# A minibinder at the strand edge of a leucine-responsive regulatory protein

The surface covered by the binder consisted of an exposed β-strand, the helix lying beside it, and the loops at either end of the strand. It belonged to a leucine-responsive regulatory protein from Alphaproteobacteria.

Target sequence: MDDLDLKILRILQSDSRMTVAEIGKQVGLSSSPCWKRINKLTKDKIIIKHTAILNQKKLGYNLIAFVSIKTANHSEGWLKNFSKKISLMQEVIEFYRMAGDVDYMLKVIVRDIEQYDSFYKKIIEIEGLKEVSSRFSMEMIKNDISVPI

Starting binder, 92 residues: GPPLEILVSARDSFEDPKGRRHVAELFARLPSDEELRGALAFFARAFQMAVEPARKEADVTVSYSLRVVRRRGGEVRVEEVSGEEFLPKAPD

Here is the predicted structure of the unmutated complex.
């Protein structure tokens, strides 16, 4: 991966609707070599997928919560099953295994408190949890998904 | 006049009959007492919904803390309250 690949990636992170020809013009490539570079970046899984970023508030998703979990069970089988259950929940848009006092952190997005309660009840049905902590976000000041290349 | 700024920190927790600890936290920067009242009402409702299933099974003791800092110009006022509240098992 060279400097031209990095320039292409920067453009794609800021405006993914640009055509191959438009990207090429900005980086000094004709369409064919630009297309080949983008294909290689996709094949090498540097570019994972193309997607739209949505305005969640305009879609009625007004509640963000950060949920931390401490588990009582640390067996490999329990942890694998737990991770699978959480990963299937559509309300969970980020899911991390943590170092330190908590074992997992979830970023949860729902429309309102009633939908959050429904989600919370699904969490507490999972056996082997020691603590579930909910922290509600009142304001999103920055949410930048770009890799700082 | 100078604008009002309110910083609120709230934490409620309880232990359910299965020995799990449930925690809710709220941290917000708010421009008015009206918005503070709304945020605290939201927080109280969210926590009460979490407590409801546990109260169907047993008595619950809630630990709570609240800190409110109001700033206007150079003036700062701090209010803090914390404690425990016993909630008996729900009837039915």
């Amino acid at each position: 991966m060279d400097d031209l690949d990095l320039k292409i990636l920067r453009i794609l992170q800021s405006d993914s609707r640009m055509t191959v020809a438009e990207i090429g013009k900005q980086v000094g490539l004709s369409s064919s070599p630009c297309w080949k570079r983008i294909n290689k970046l996709t094949k090498d899984k540097i570019i994972i997928k193309h997607t739209a970023i949505l305005n969640q508030k305009k879609l009625g998703y007004n509640l963000i919560a950060f949920v931390s979990i401490k588990t009582a069970n640390h067996s490999e089988g329990w942890l694998k099953n737990f991770s699978k259950k959480i990963s299937l929940m559509q309300e969970v848009i980020e899911f991390y295994r943590m170092a330190g006092d908590v074992d997992y952190m979830l970023k949860v997005i729902v429309r309102d408190i009633e939908q959050y309660d429904s989600f919370y009840k699904k969490i507490i049905e999972i056996e082997g949890l020691k603590e579930v902590s909910s922290r509600f976000s009142m304001e999103m000041i920055k949410n930048d998904i770009s890799v700082p290349i | 006049g100078p604008p009002l700024e309110i910083l609120v920190s709230a934490r409620d927790s309880f232990e359910d009959p299965k020995g799990r600890r449930h925690v809710a936290e709220l941290f917000a920067r708010l421009p008015s007492d009206e918005e503070l009242r709304g945020a605290l009402a939201f927080f109280a409702r969210a926590f009460q919904m979490a407590v409801e299933p546990a109260r169907k099974e047993a008595d619950v003791t809630v630990s709570y803390s609240l800190r409110v800092v109001r700033r206007r110009g150079g003036e700062v006022r701090v209010e803090e309250v914390s404690g425990e509240e016993f909630l008996p098992k729900a009837p039915d």

The binder laid its second strand along target residues Lys130 to Phe136, pairing backbone to backbone. Its first helix faced the target helix that carries Ile113, Asp117 and Tyr120. Each mutant was compared with the parent, meaning the best design up to that point. All structures and binding effects here were computed, and none has been tested by experiment.

## The paired strand and its neighbors

The first mutant was H22Y. In the parent, binder His22 hydrogen-bonded to target Tyr120 and lay against both that ring and Ile124. Predicted binding was weaker. Tyr22 still touched Tyr120 and reached Val132, but the hydrogen bond and the Ile124 contact were gone. The compact imidazole probably placed its polar atoms where the longer phenol could not.

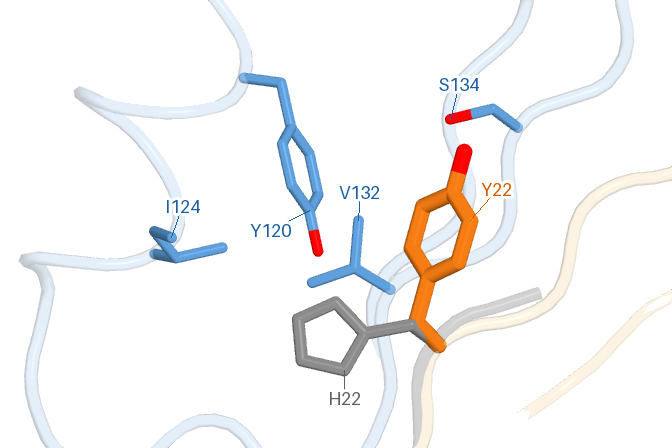
H22Y near Tyr120, Ile124, Val132 and Ser134, with the old side chain in gray, the new one in orange and target residues in blue. Here and below, any dashes link polar atoms that lie close in one sampled model; the description keeps to bonds found in a majority of the models.

R20W/R21Y replaced adjacent arginines. Arg20 had hydrogen-bonded to the backbone of target Ile124 and rested on Ile124 and Leu129, while Arg21 paired with Lys130 and Val132 and touched Glu131. The change was predicted to destabilize the complex severely, and no reliable binding arrangement emerged. Losing the long hydrogen-bond donor at position 20 may have mattered, though neither mutation was tried alone.

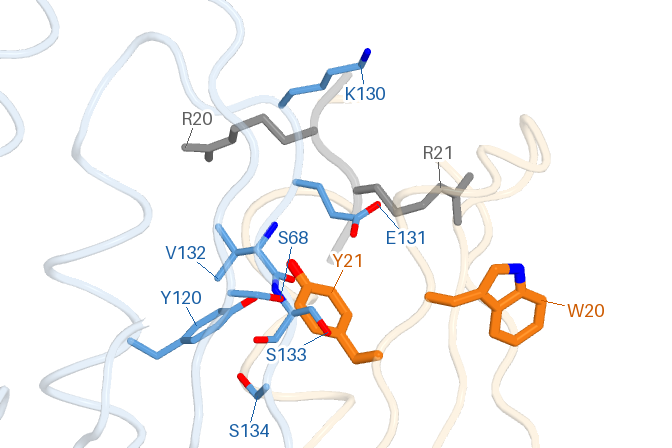
R20W/R21Y superimposed on the parent's pose, near target Tyr120 and Lys130 through Ser134.

R21M/H22F/L26I/F42I altered the same stretch along with Leu26, which touched target Met138, and Phe42, which sat against Leu63, Ile113 and Phe136. The predicted effect was strongly negative, leaving the binder's position uncertain. Phenylalanine could not supply the hydrogen bond of His22, but any of the four mutations might have contributed.

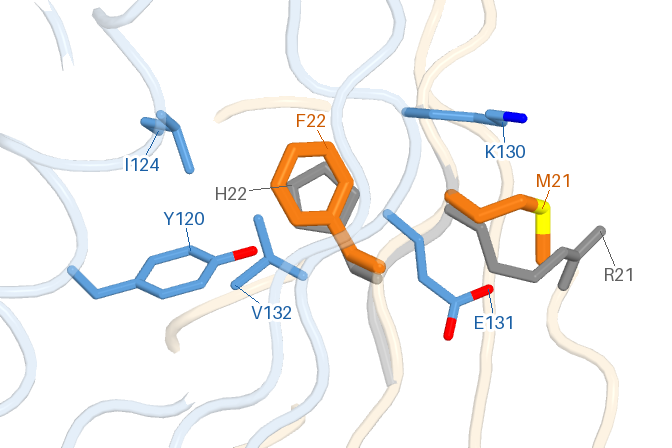
R21M and H22F with target Tyr120, Ile124, Lys130, Glu131 and Val132.

V23I/L26F enlarged two hydrophobic side chains. Val23 had lain over target Glu131 and Ser133 while its backbone paired with Val132 and Ser134, and Leu26 had touched Met138. Predicted binding was essentially unchanged. Ile23 and Phe26 kept the same partners, so the extra bulk apparently fitted without finding anything new. The original residues stayed.

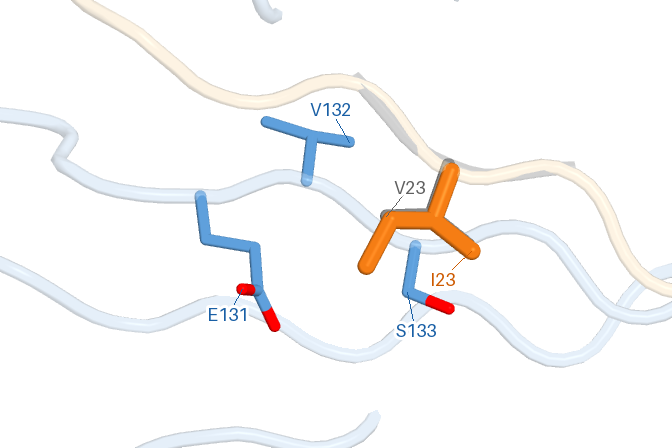
V23I beside target Glu131, Val132 and Ser133.

In E25P/F42Q, one mutation replaced Glu25, which paired with target Ser134 and Phe136 and formed a salt bridge with Arg135. The other replaced Phe42 on the hydrophobic patch of Leu63, Ile113 and Phe136. Predicted binding was far weaker, with no dependable model of the complex. Both mutations were plausible causes: proline lacks the backbone NH used in strand pairing, and glutamine brings a polar amide to a greasy surface.

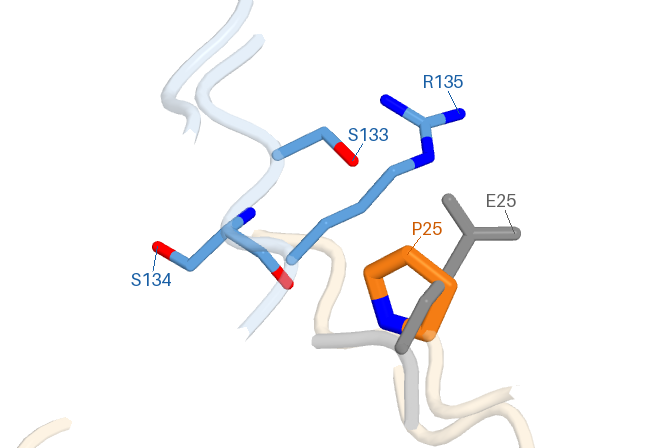
E25P beside target Ser133, Ser134 and Arg135.

## Where the binder's helix and strand meet the target

A39V concerned a helix residue that only grazed target Met138. The predicted effect was neutral. Val39 made fuller contact with the methionine, but a small addition at the rim of the interface seemed to be worth little, and the parent kept its alanine.

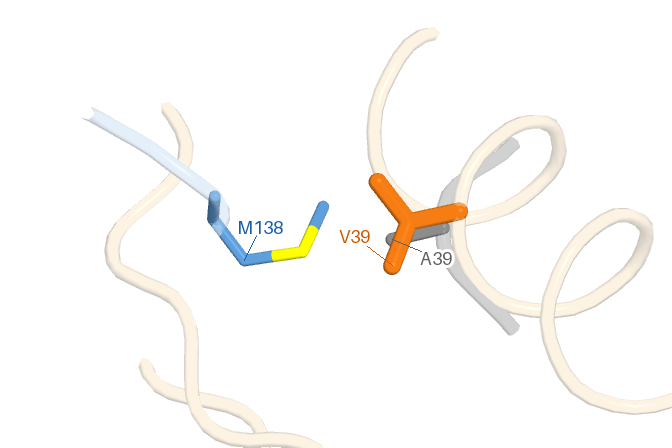
A39V next to target Met138.

H22T/V23A/M49Q/A50V spanned both elements. His22 and Ala50 had touched target Tyr120, Val23 had covered Glu131 and Ser133, and Met49 had met Ile113 and Asp117. Together the mutations were predicted to destabilize the complex greatly, and the binder could not be placed with confidence. Shortening the strand side chains may have stripped away useful packing, although the helix mutations could not be excluded.

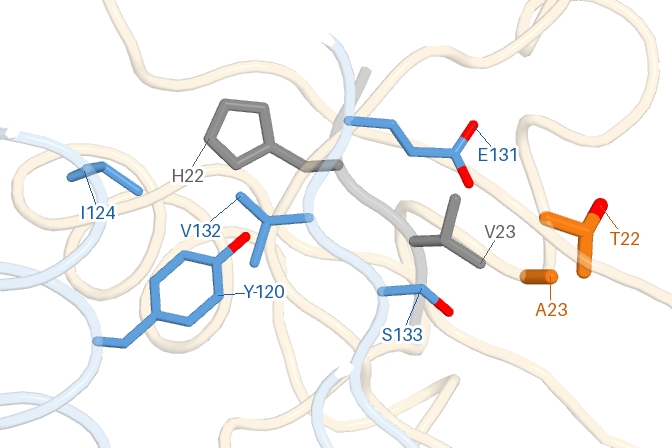
H22T and V23A overlaid on the parent's pose, with target Tyr120, Ile124 and Glu131 through Ser133.

A24M lengthened a strand residue that had been only just within reach of target Ser134 and Phe136. This was predicted to stabilize the complex. Met24 packed against Tyr120, Ser134 and Phe136, so its flexible, nonpolar side chain probably filled space that alanine had left between the target's helix and strand. As a lone mutation it could take the credit, and this mutant became the parent.

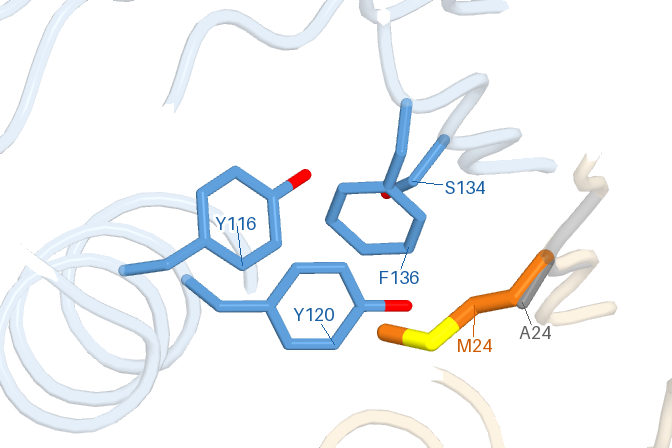
A24M among target Tyr116, Tyr120, Ser134 and Phe136.

V23I/M49N came next. Val23 still lay over target Glu131 and Ser133, and in this parent Met49 touched Ile113, Glu114 and Asp117. Predicted binding was stronger, and both mutations were carried forward. Ile23 reproduced the valine's contacts, Asn49 touched only Asp117, and Met24 lost its contact with Ser134. The contacts did not explain the gain. A small polar residue may have suited the acidic surroundings better than methionine, but M49N was never isolated.

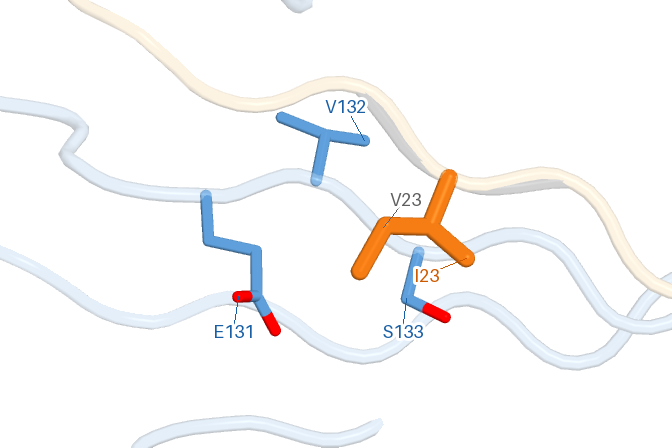
V23I against target Glu131 through Ser133.

A28Y put a large ring where alanine had touched target Met138. It made no appreciable difference to predicted binding. Tyr28 kept that contact and hydrogen-bonded to the backbone of Ser137, while binder Arg29 gained a contact with Met138 and Leu26 lost one. The gains and the loss may have offset each other, and Ala28 was retained.

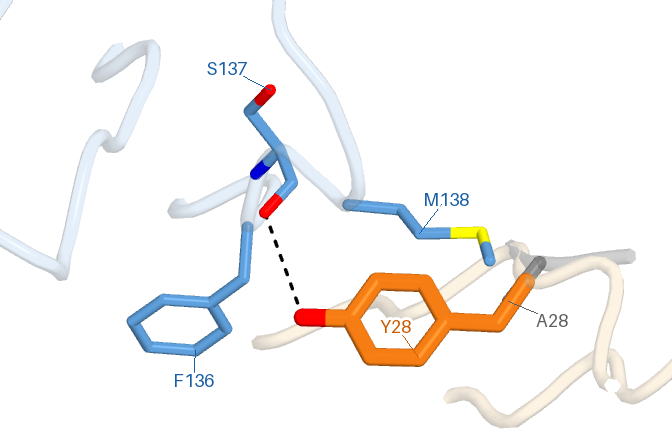
A28Y near target Phe136, Ser137 and Met138.

## The helix face and the contacts flanking it

R20H/E25D/R45Y/A46G involved three charged residues and an alanine. Arg20 had bonded to the backbone of target Ile124, Glu25 had formed a salt bridge with Arg135, Arg45 had paired with Glu114 and touched Ile113, and Ala46 had rested on Ile113 and Phe136. The predicted effect was sharply negative, and no trustworthy pose was found. Shorter side chains at 20 and 25 might have fallen short of their partners, and glycine could have loosened the helix, but the causes could not be separated.

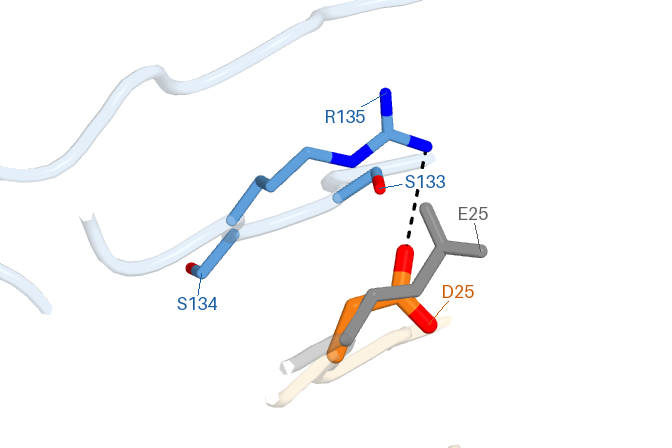
E25D alongside target Ser133, Ser134 and Arg135.

L26F/F42M/R45K/A46L reworked much of the same face. Leu26 had touched target Met138, and Phe42 had touched Leu63, Ile113 and Phe136. Arg45 had held its salt bridge with Glu114, and Ala46 had met Ile113 and Phe136. This combination was predicted to stabilize the complex, and it became the parent.

Leu46 kept the alanine's partners and also reached Tyr116. Met42 now lay on Ile113 and Met138, Phe26 stayed on Met138, and Lys45 touched Ile113 without the salt bridge. Moving bulk from position 42 to 46 may have improved the fit to the hydrophobic patch, though no single mutation could be credited. The gain did show that the bridge to Glu114 was dispensable in this setting.

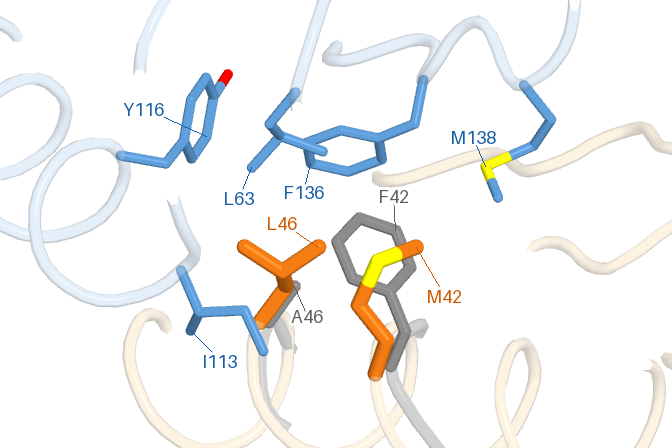
F42M and A46L with target Leu63, Ile113, Tyr116, Phe136 and Met138.

## Along the strand and around Tyr120

I23D placed a charge where isoleucine had covered target Glu131 and Ser133. The predicted effect was negative. Asp23 preserved the backbone pairing and even added a hydrogen bond to Ser133, but it no longer touched Glu131. Repulsion between the carboxylates, together with aspartate's poor fit to β-strands, probably outweighed the new bond.

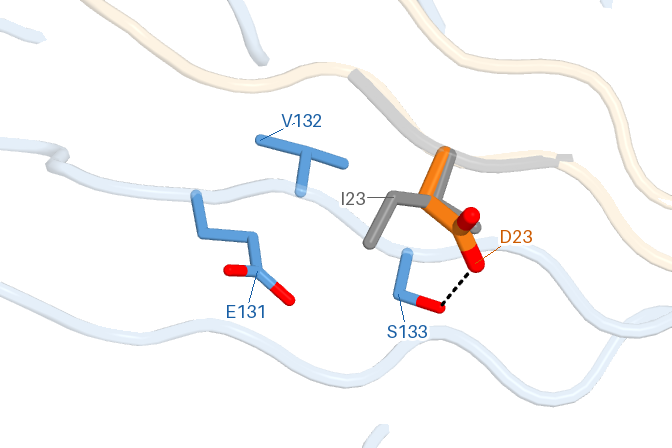
I23D next to target Glu131, Val132 and Ser133.

G19Q/R20E/F26W/F43Q changed both ends of the strand and one helix position. Gly19 had scarcely reached target Lys130, Arg20 had engaged Ile124 and Leu129, Phe26 had lain on Met138, and Phe43 had touched Phe136. Predicted binding was much weaker, and the models gave no credible placement. Glutamate could not donate the hydrogen bond that Arg20 made to the target backbone, but that was only one of several possible causes.

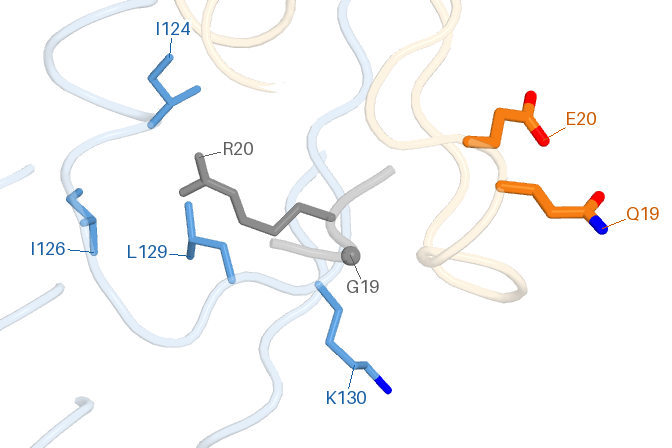
G19Q and R20E laid over the parent's pose, near target Ile124, Ile126, Leu129 and Lys130.

A50R replaced a small helix residue resting on target Tyr120. It was predicted to destabilize the complex. Arg50 kept the Tyr120 contact and formed a salt bridge with Asp117, yet binder Arg20 lost its packing against Ile124 and Phe43 lost Phe136. The larger side chain seemed to disturb the fit elsewhere by more than the salt bridge could repay.

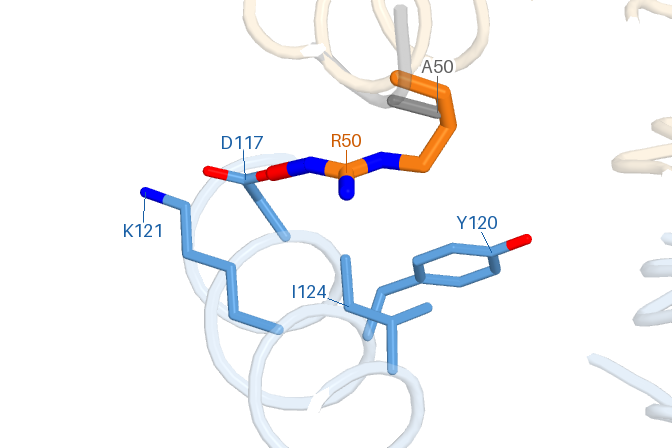
A50R among target Asp117, Tyr120, Lys121 and Ile124.

G19K added a side chain at the start of the strand, where glycine had only brushed target Lys130. Predicted binding fell steeply, with no convincing bound arrangement. So slight a contact hardly accounted for this. Glycine may have allowed a backbone shape that other residues resist, which would also fit the earlier mutant containing G19Q.

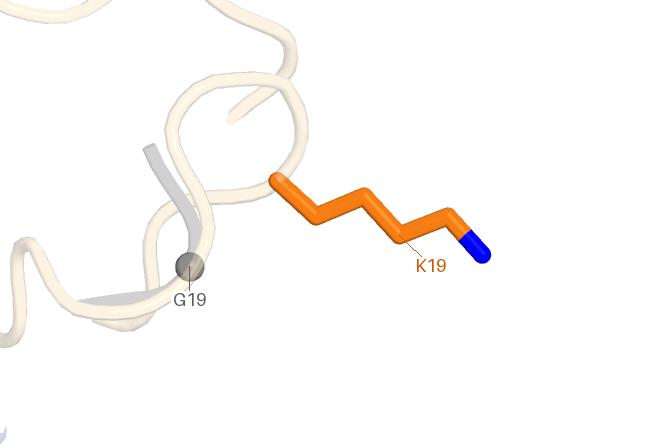
G19K superimposed on the parent's pose, with no target residue near enough to be drawn.

## What this surface asked of a binder

The best design overall was V23I/A24M/L26F/F42M/R45K/A46L/M49N. Its predicted binding was far stronger than that of the starting binder, and its interface was modeled with confidence.

Final sequence: GPPLEILVSARDSFEDPKGRRHIMEFFARLPSDEELRGALAMFAKLFQNAVEPARKEADVTVSYSLRVVRRRGGEVRVEEVSGEEFLPKAPD

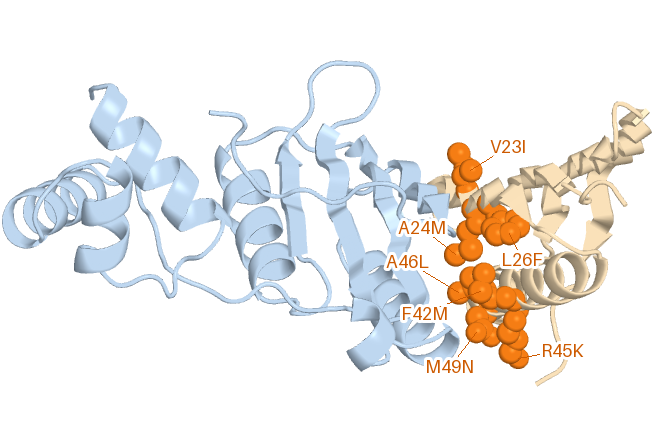
The whole final complex, with the target in pale blue, the binder in pale orange and side chains that differ from the start as orange spheres.

The predictions favored a binder that paired with target Lys130 to Phe136 through the backbone of positions 21, 23 and 25. They favored keeping glycine at 19, histidine at 22 for its hydrogen bond to target Tyr120, and a branched hydrophobic residue at 23. Arg20, bonded to the target Ile124 backbone, and Glu25, paired with target Arg135, also looked worth keeping, although they were only ever changed alongside other residues.

The clearest predicted gain came from methionine at 24, reaching target Tyr120 and Phe136. Nonpolar side chains at binder 42, 43 and 46 covered the patch formed by Ile113, Tyr116, Phe136 and Met138, and the best design placed a small polar residue at 49 beside Asp117. Extra bulk at 28 or 39 brought no predicted benefit.

The predictions argued against lysine at 19, tyrosine at 22, aspartate at 23 and arginine at 50, and, less directly, against proline in the paired strand or polar residues on the hydrophobic patch. On this surface, they favored well-fitted nonpolar packing beside an intact strand pair over an added hydrogen bond or salt bridge.